The target is a two-component response regulator from Paracoccaceae, possibly just one domain of it.

Target sequence: MTFSDLSVLHVEDEIIVAIETASVLADLGFGSVRVAHTLKSAESLVLAERFDVALLDVNLGNGERTIELGIALRERGTHVIFASGYNKCELGERLQSFDFIEKPLSRSDIEEVIHDILTARMSA

Starting nanobody, numbered sequentially along its chain: QVQLVESGGGLVQPGRSLRLSCAASGYTFRFLNRAWYRQAPGKQRELVASISGKGSTYYADSVKGRFTISRDNGKNTVYLQMNSLKPEDTAVYYCNVGGPDYWGQGTQVTVSS

All structures here are computed, not measured, and each effect reflects how a prediction model scores the interface.

Problem: What is the effect of phenylalanine in place of Leu32, in the nanobody's CDR1?

Solution: It is predicted to be strongly deleterious. Leucine packs against target Asp99, Asp116 and Ile117, whereas the mutant cannot be placed reliably. The ring may be too bulky here.

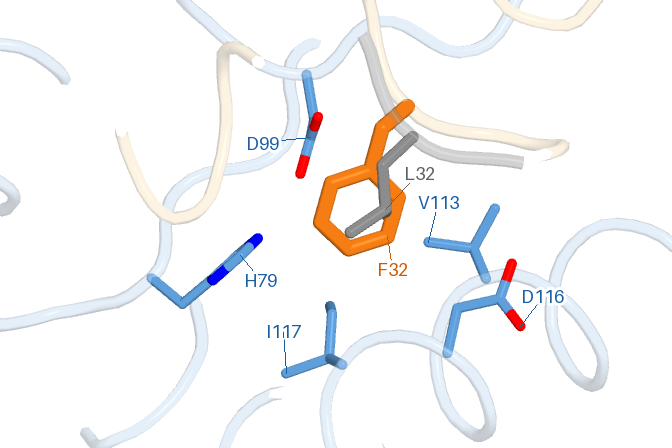
Phenylalanine in place of Leu32 near target Asp99, Asp116 and Ile117, with old side chains gray, new ones orange and target residues blue. Throughout, dashed lines are the polar contacts of just the one model drawn; some don't hold up in repeat predictions, and the text doesn't count them.

Problem: What about serine in place of Phe29 (CDR1), arginine in place of Ser50 (CDR2) and valine in place of Gly98 (CDR3)?

Solution: This design underperforms badly in silico. Originally Phe29 rests on target Ala120, Ser50 hydrogen-bonds to target Gln96, and Gly98 grazes the adjoining loop. No convincing complex remains, and blame cannot be assigned to one mutation.

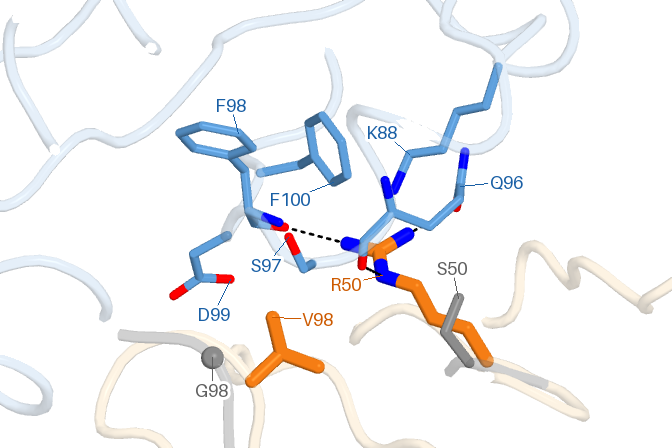
Arginine 50 and valine 98 near target Gln96, Ser97 and Asp99.

Problem: How does lysine in place of CDR1's Phe31 fare?

Solution: It is inferior by the score. Phenylalanine covers Glu112, Val113 and Asp116 on the target's last helix, while lysine leaves the binding mode uncertain. Despite its acids, this patch seems to prefer a ring to a positive charge.

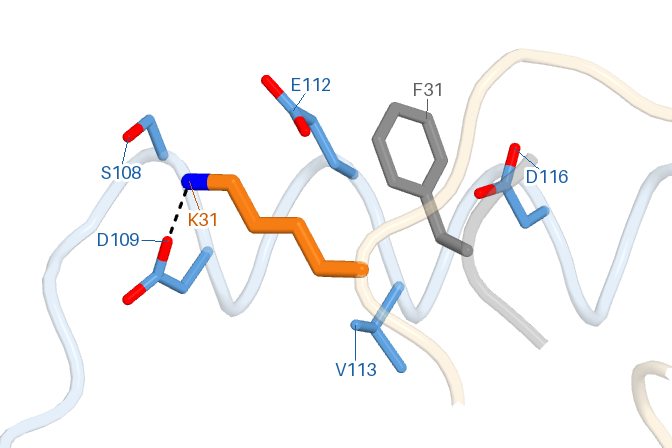
Lysine 31 near target Glu112, Val113 and Asp116.

Problem: What follows from arginine in place of Gly98 alone?

Solution: The mutation is computed to be unfavorable. Glycine only brushes target Ser97 and Asp99, yet arginine yields no dependable placement. Perhaps CDR3 needs glycine's small size or flexibility.

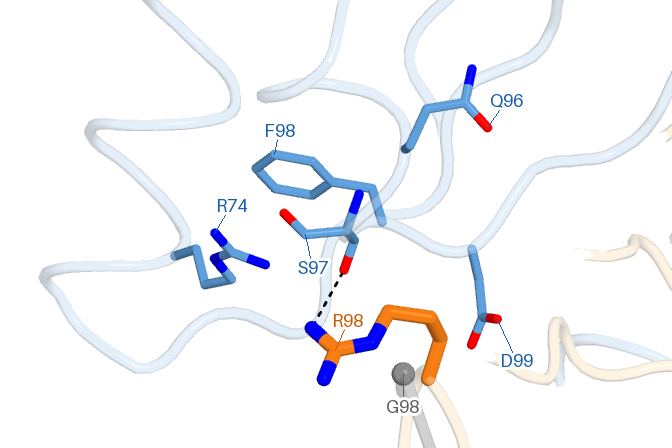
Arginine 98 near target Ser97 and Asp99.

Problem: What does tryptophan in place of CDR3's Tyr102 do?

Solution: It is predicted to be beneficial, and this becomes the working design. Tyrosine hydrogen-bonds to the backbone of target Ala120 and touches Ala124; tryptophan instead packs on Ala120 and Arg121. Its broader ring plausibly covers the helix end better. Binder Asn33 also gains packing on target Asp99.

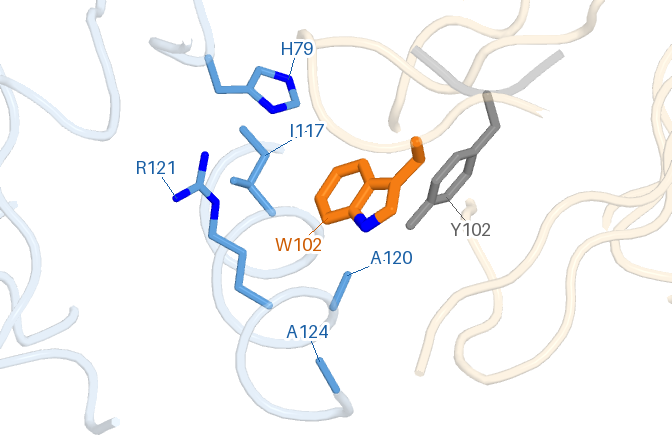
Tryptophan 102 near target Ala120, Arg121 and Ala124.

Problem: How do tyrosine in place of Phe31, alanine in place of Leu32 and lysine in place of CDR3's Pro100 fare together?

Solution: The trio is inferior to the working design by the score. Tyrosine preserves phenylalanine's contacts, but alanine loses leucine's packing and just makes a backbone hydrogen bond to target Asp116. Of proline's partners, target Gly77, Thr78 and His79, lysine keeps only His79. Lost packing is a likely cost.

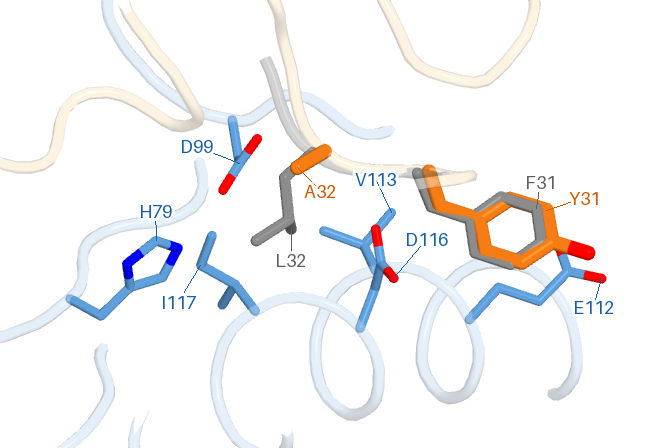
Tyrosine 31 and alanine 32 near target Asp99, Val113 and Asp116.

Problem: And alanine in place of Leu32 by itself?

Solution: It is computed to be highly unfavorable, more so than the trio, for unclear reasons. Leucine spans target Asp99, Val113, Asp116 and Ile117; a methyl group probably cannot, and the complex becomes uncertain.

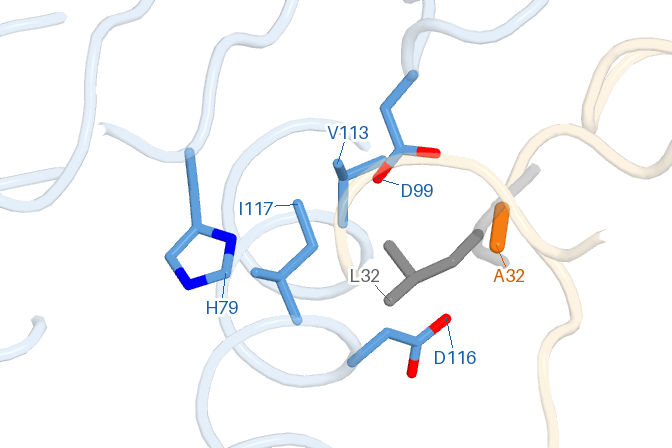
Alanine 32 near target Asp99, Val113, Asp116 and Ile117.

Problem: What happens with threonine in place of Pro100?

Solution: The design falls far behind in silico. Proline's packing on target Gly77, Thr78 and His79 dwindles to a glancing touch on His79, although binder Gly99 gains a backbone hydrogen bond to target Ser97. Proline's ring may both fill this space and stiffen CDR3.

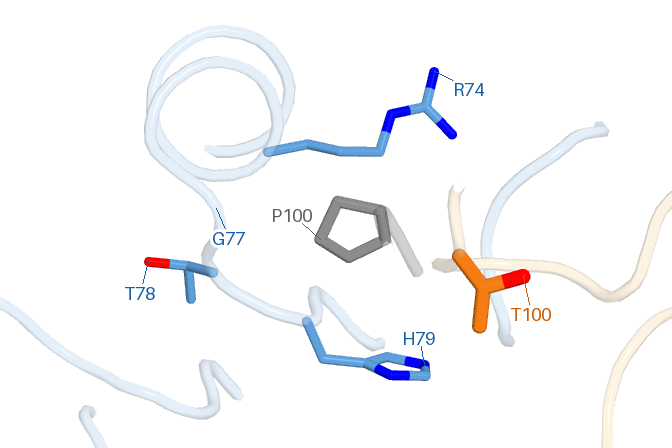
Threonine 100 near target Gly77, Thr78 and His79.

Problem: How does leucine in place of Phe31 compare?

Solution: It is predicted to be deleterious. The nanobody shifts, moving this side chain from target Glu112, Val113 and Asp116 to Leu105, Asp109 and Val113. Binder Arg30 gains salt bridges to target Asp109 and Glu112, but both it and Tyr27 lose hydrogen bonds to target Asp116. Hydrophobicity alone apparently cannot hold the original alignment.

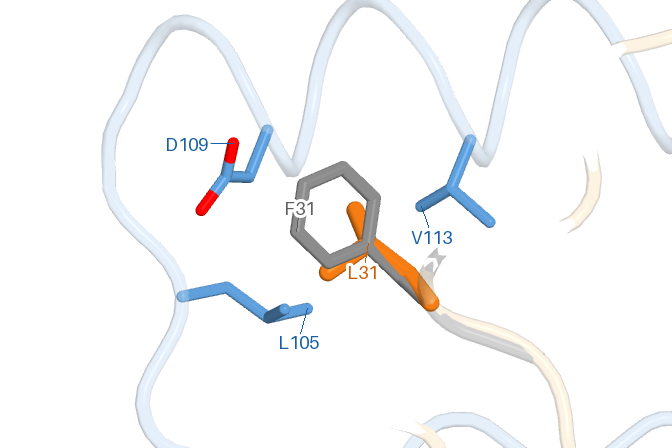
Leucine 31 near target Leu105, Asp109 and Val113, with the previous binder superimposed.

Problem: What results from tyrosine in place of CDR2's Lys54?

Solution: It underperforms in silico. Lysine, now only lightly touching target Asp109, at least complements its charge. Neutral tyrosine merely skims target Phe100, Ile101 and Asp109, and binder Gly99 loses its backbone hydrogen bond to target His79.

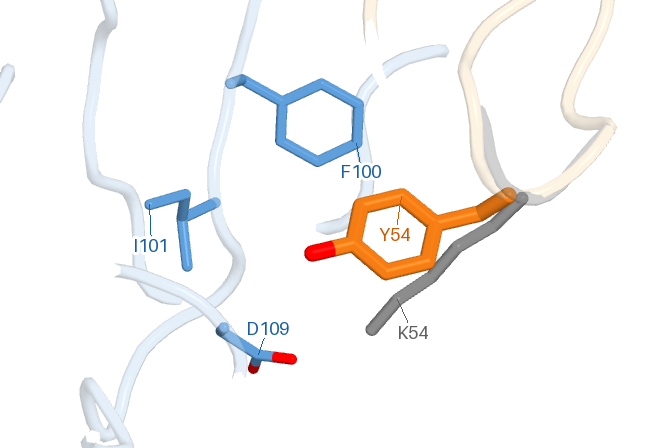
Tyrosine 54 near target Phe100, Ile101 and Asp109.

Problem: What about leucine in place of Phe31, aspartate in place of CDR2's Tyr58 and arginine in place of Gly98?

Solution: The combination is far inferior by the score, with no trustworthy complex. The mutations at 31 and 98 are each unfavorable alone. Aspartate removes a ring that packs on target Glu93 and Gln96 and might repel the glutamate, though its share is unknown.

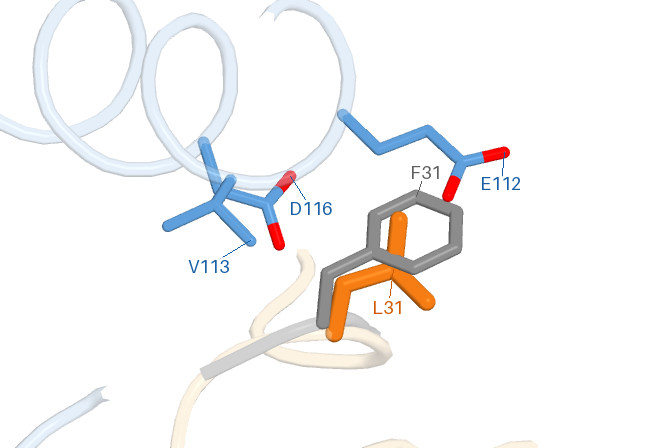
Leucine 31 near target Glu112, Val113 and Asp116, overlaid on the earlier design's pose.

Problem: How do leucine in place of Tyr27 and methionine in place of Asn33 (CDR1) fare with tryptophan in place of Ser56 (CDR2)?

Solution: Together they are computed to be unfavorable. Leucine touches target Thr119 and Ser123 but lacks tyrosine's hydrogen bond to Asp116. Methionine still packs on the target's loop but forfeits asparagine's hydrogen bonds to Lys88 and the Ser97 backbone. Neither residue at 56 makes lasting contact, so the lost polar bonds are plausible causes.

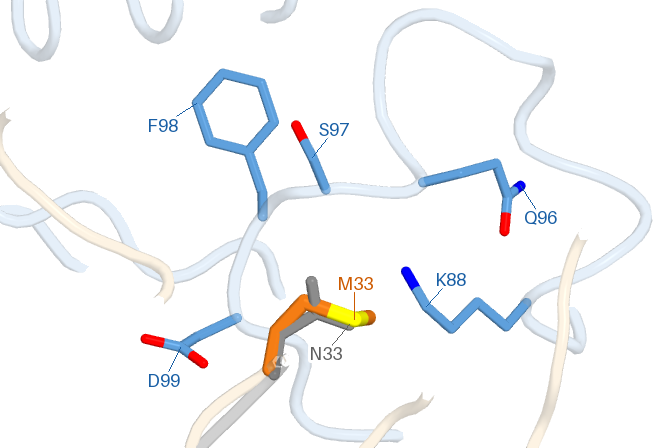
Methionine 33 near target Lys88, Ser97, Phe98 and Asp99.

Problem: What does isoleucine in place of Leu32 do?

Solution: It is predicted to be severely deleterious. Leucine's fit between target Asp99 and the last helix gives way to an unreliable complex. The two side chains are isomers, so shape appears to matter as well as size.

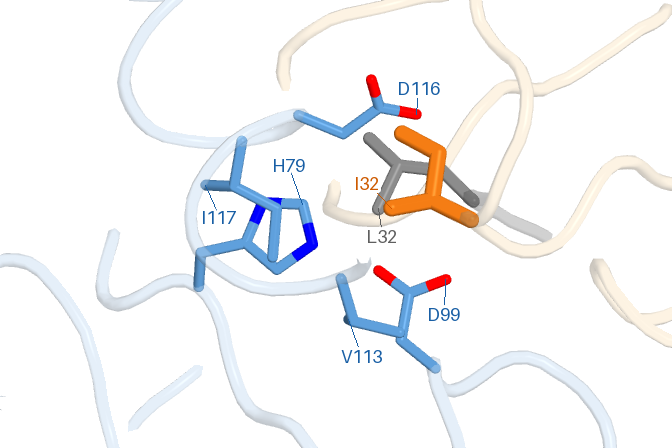
Isoleucine 32 near target Asp99, Val113, Asp116 and Ile117.

Problem: What about isoleucine in place of Phe29?

Solution: It outperforms the working design in silico and replaces it. Phenylalanine packs on target Ala120, whereas isoleucine just grazes Asp116. Binder Tyr27 leaves target Asp116 and gains Ser123, and Gly99 loses its bond to target His79. These contacts do not explain the gain.

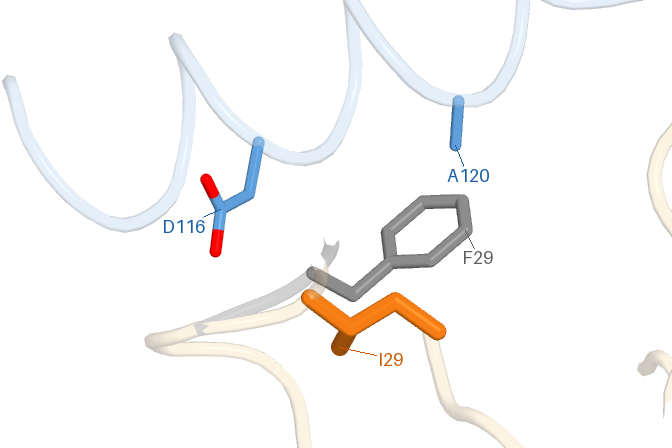
Isoleucine 29 near target Asp116 and Ala120.

Problem: With Ile29 present, how does alanine in place of Leu32 fare?

Solution: It is computed to be very unfavorable. Leucine's packing on target Asp99 and Asp116 disappears, leaving a backbone hydrogen bond to Asp116. New CDR3 contacts, including a salt bridge from binder Asp101 to target Arg74, evidently do not compensate.

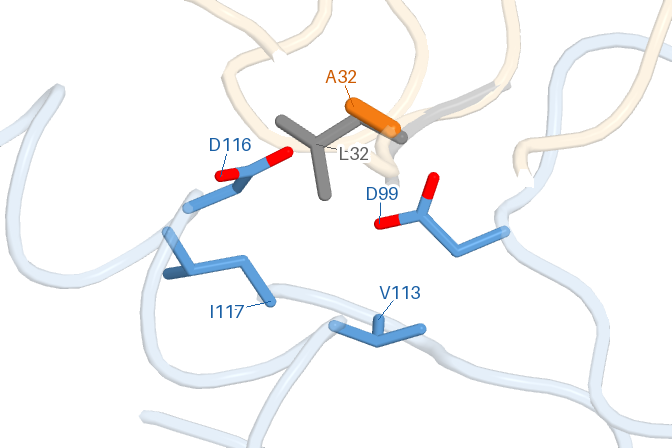
Alanine 32 near target Asp99 and Asp116.

Problem: What follows from glutamine in place of Arg30, tyrosine in place of Phe31 and serine in place of Ala35, all in CDR1?

Solution: This design is superior by the score, so all three carry forward. Positions 30 and 31 keep their contacts, including backbone hydrogen bonds to target Asp116. Serine lightly touches target Ser97, where alanine had no steady partner. Binder Asn33 gains packing and a hydrogen bond there, while Ser50 loses one to target Gln96. A closer fit around target Ser97 may help, but no single mutation can be credited.

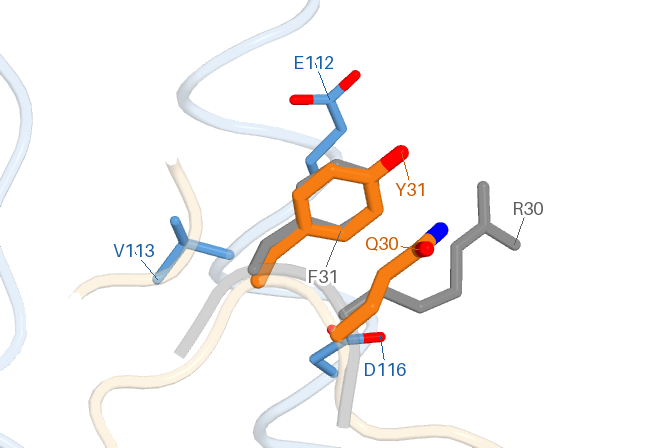
Glutamine 30 and tyrosine 31 near target Glu112, Val113 and Asp116.

Problem: What is the effect of aspartate in place of CDR3's Asn96?

Solution: It is predicted to be strongly deleterious. Asparagine makes only faint contact with target Arg74 and Ser97, yet aspartate leaves no credible binding mode. Burying a charge could be costly even near an arginine, though the contacts do not settle this.

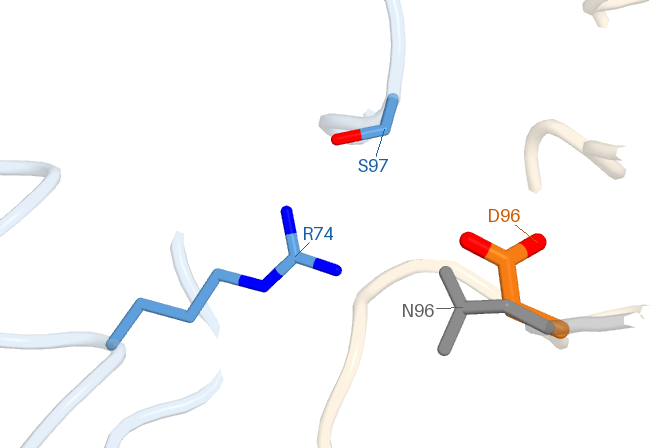
Aspartate 96 near target Arg74 and Ser97, overlaid on the earlier design's pose.

The best design carries Ile29, Gln30, Tyr31, Ser35 and Trp102. It is far superior to the start by the score, and its interface is confidently predicted.

Final sequence: QVQLVESGGGLVQPGRSLRLSCAASGYTIQYLNRSWYRQAPGKQRELVASISGKGSTYYADSVKGRFTISRDNGKNTVYLQMNSLKPEDTAVYYCNVGGPDWWGQGTQVTVSS

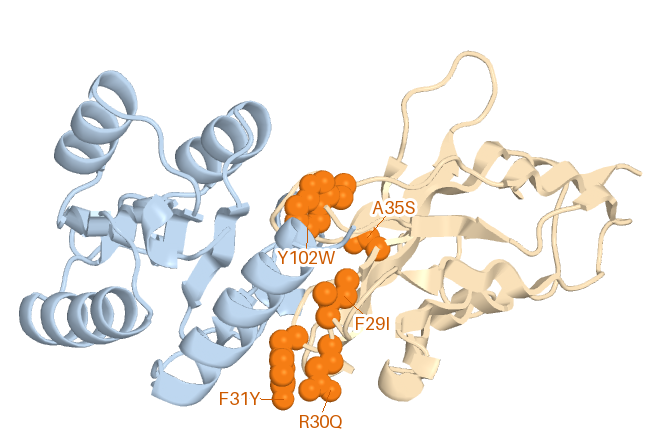
The final complex, with the target pale blue, the binder pale orange and side chains that differ from the start as orange spheres.

The predictions favor a CDR1 that bridges the target's last helix and the loop from Ser97 to Asp99. That means leucine at binder position 32, an aromatic ring at 31, and backbone hydrogen bonds from 30 and 31 to target Asp116. Binder Asn33 supplies hydrogen bonds to target Lys88 and the loop, though it is never varied alone. Around this core, they favor isoleucine over phenylalanine at binder position 29, lysine at 54 facing target Asp109, proline at 100 against target His79, and tryptophan at 102 over target Ala120 and Arg121. They argue against resizing or reshaping Leu32, giving up the ring at 31, and introducing aspartate at 96 or arginine at 98, even where nearby target charges look complementary.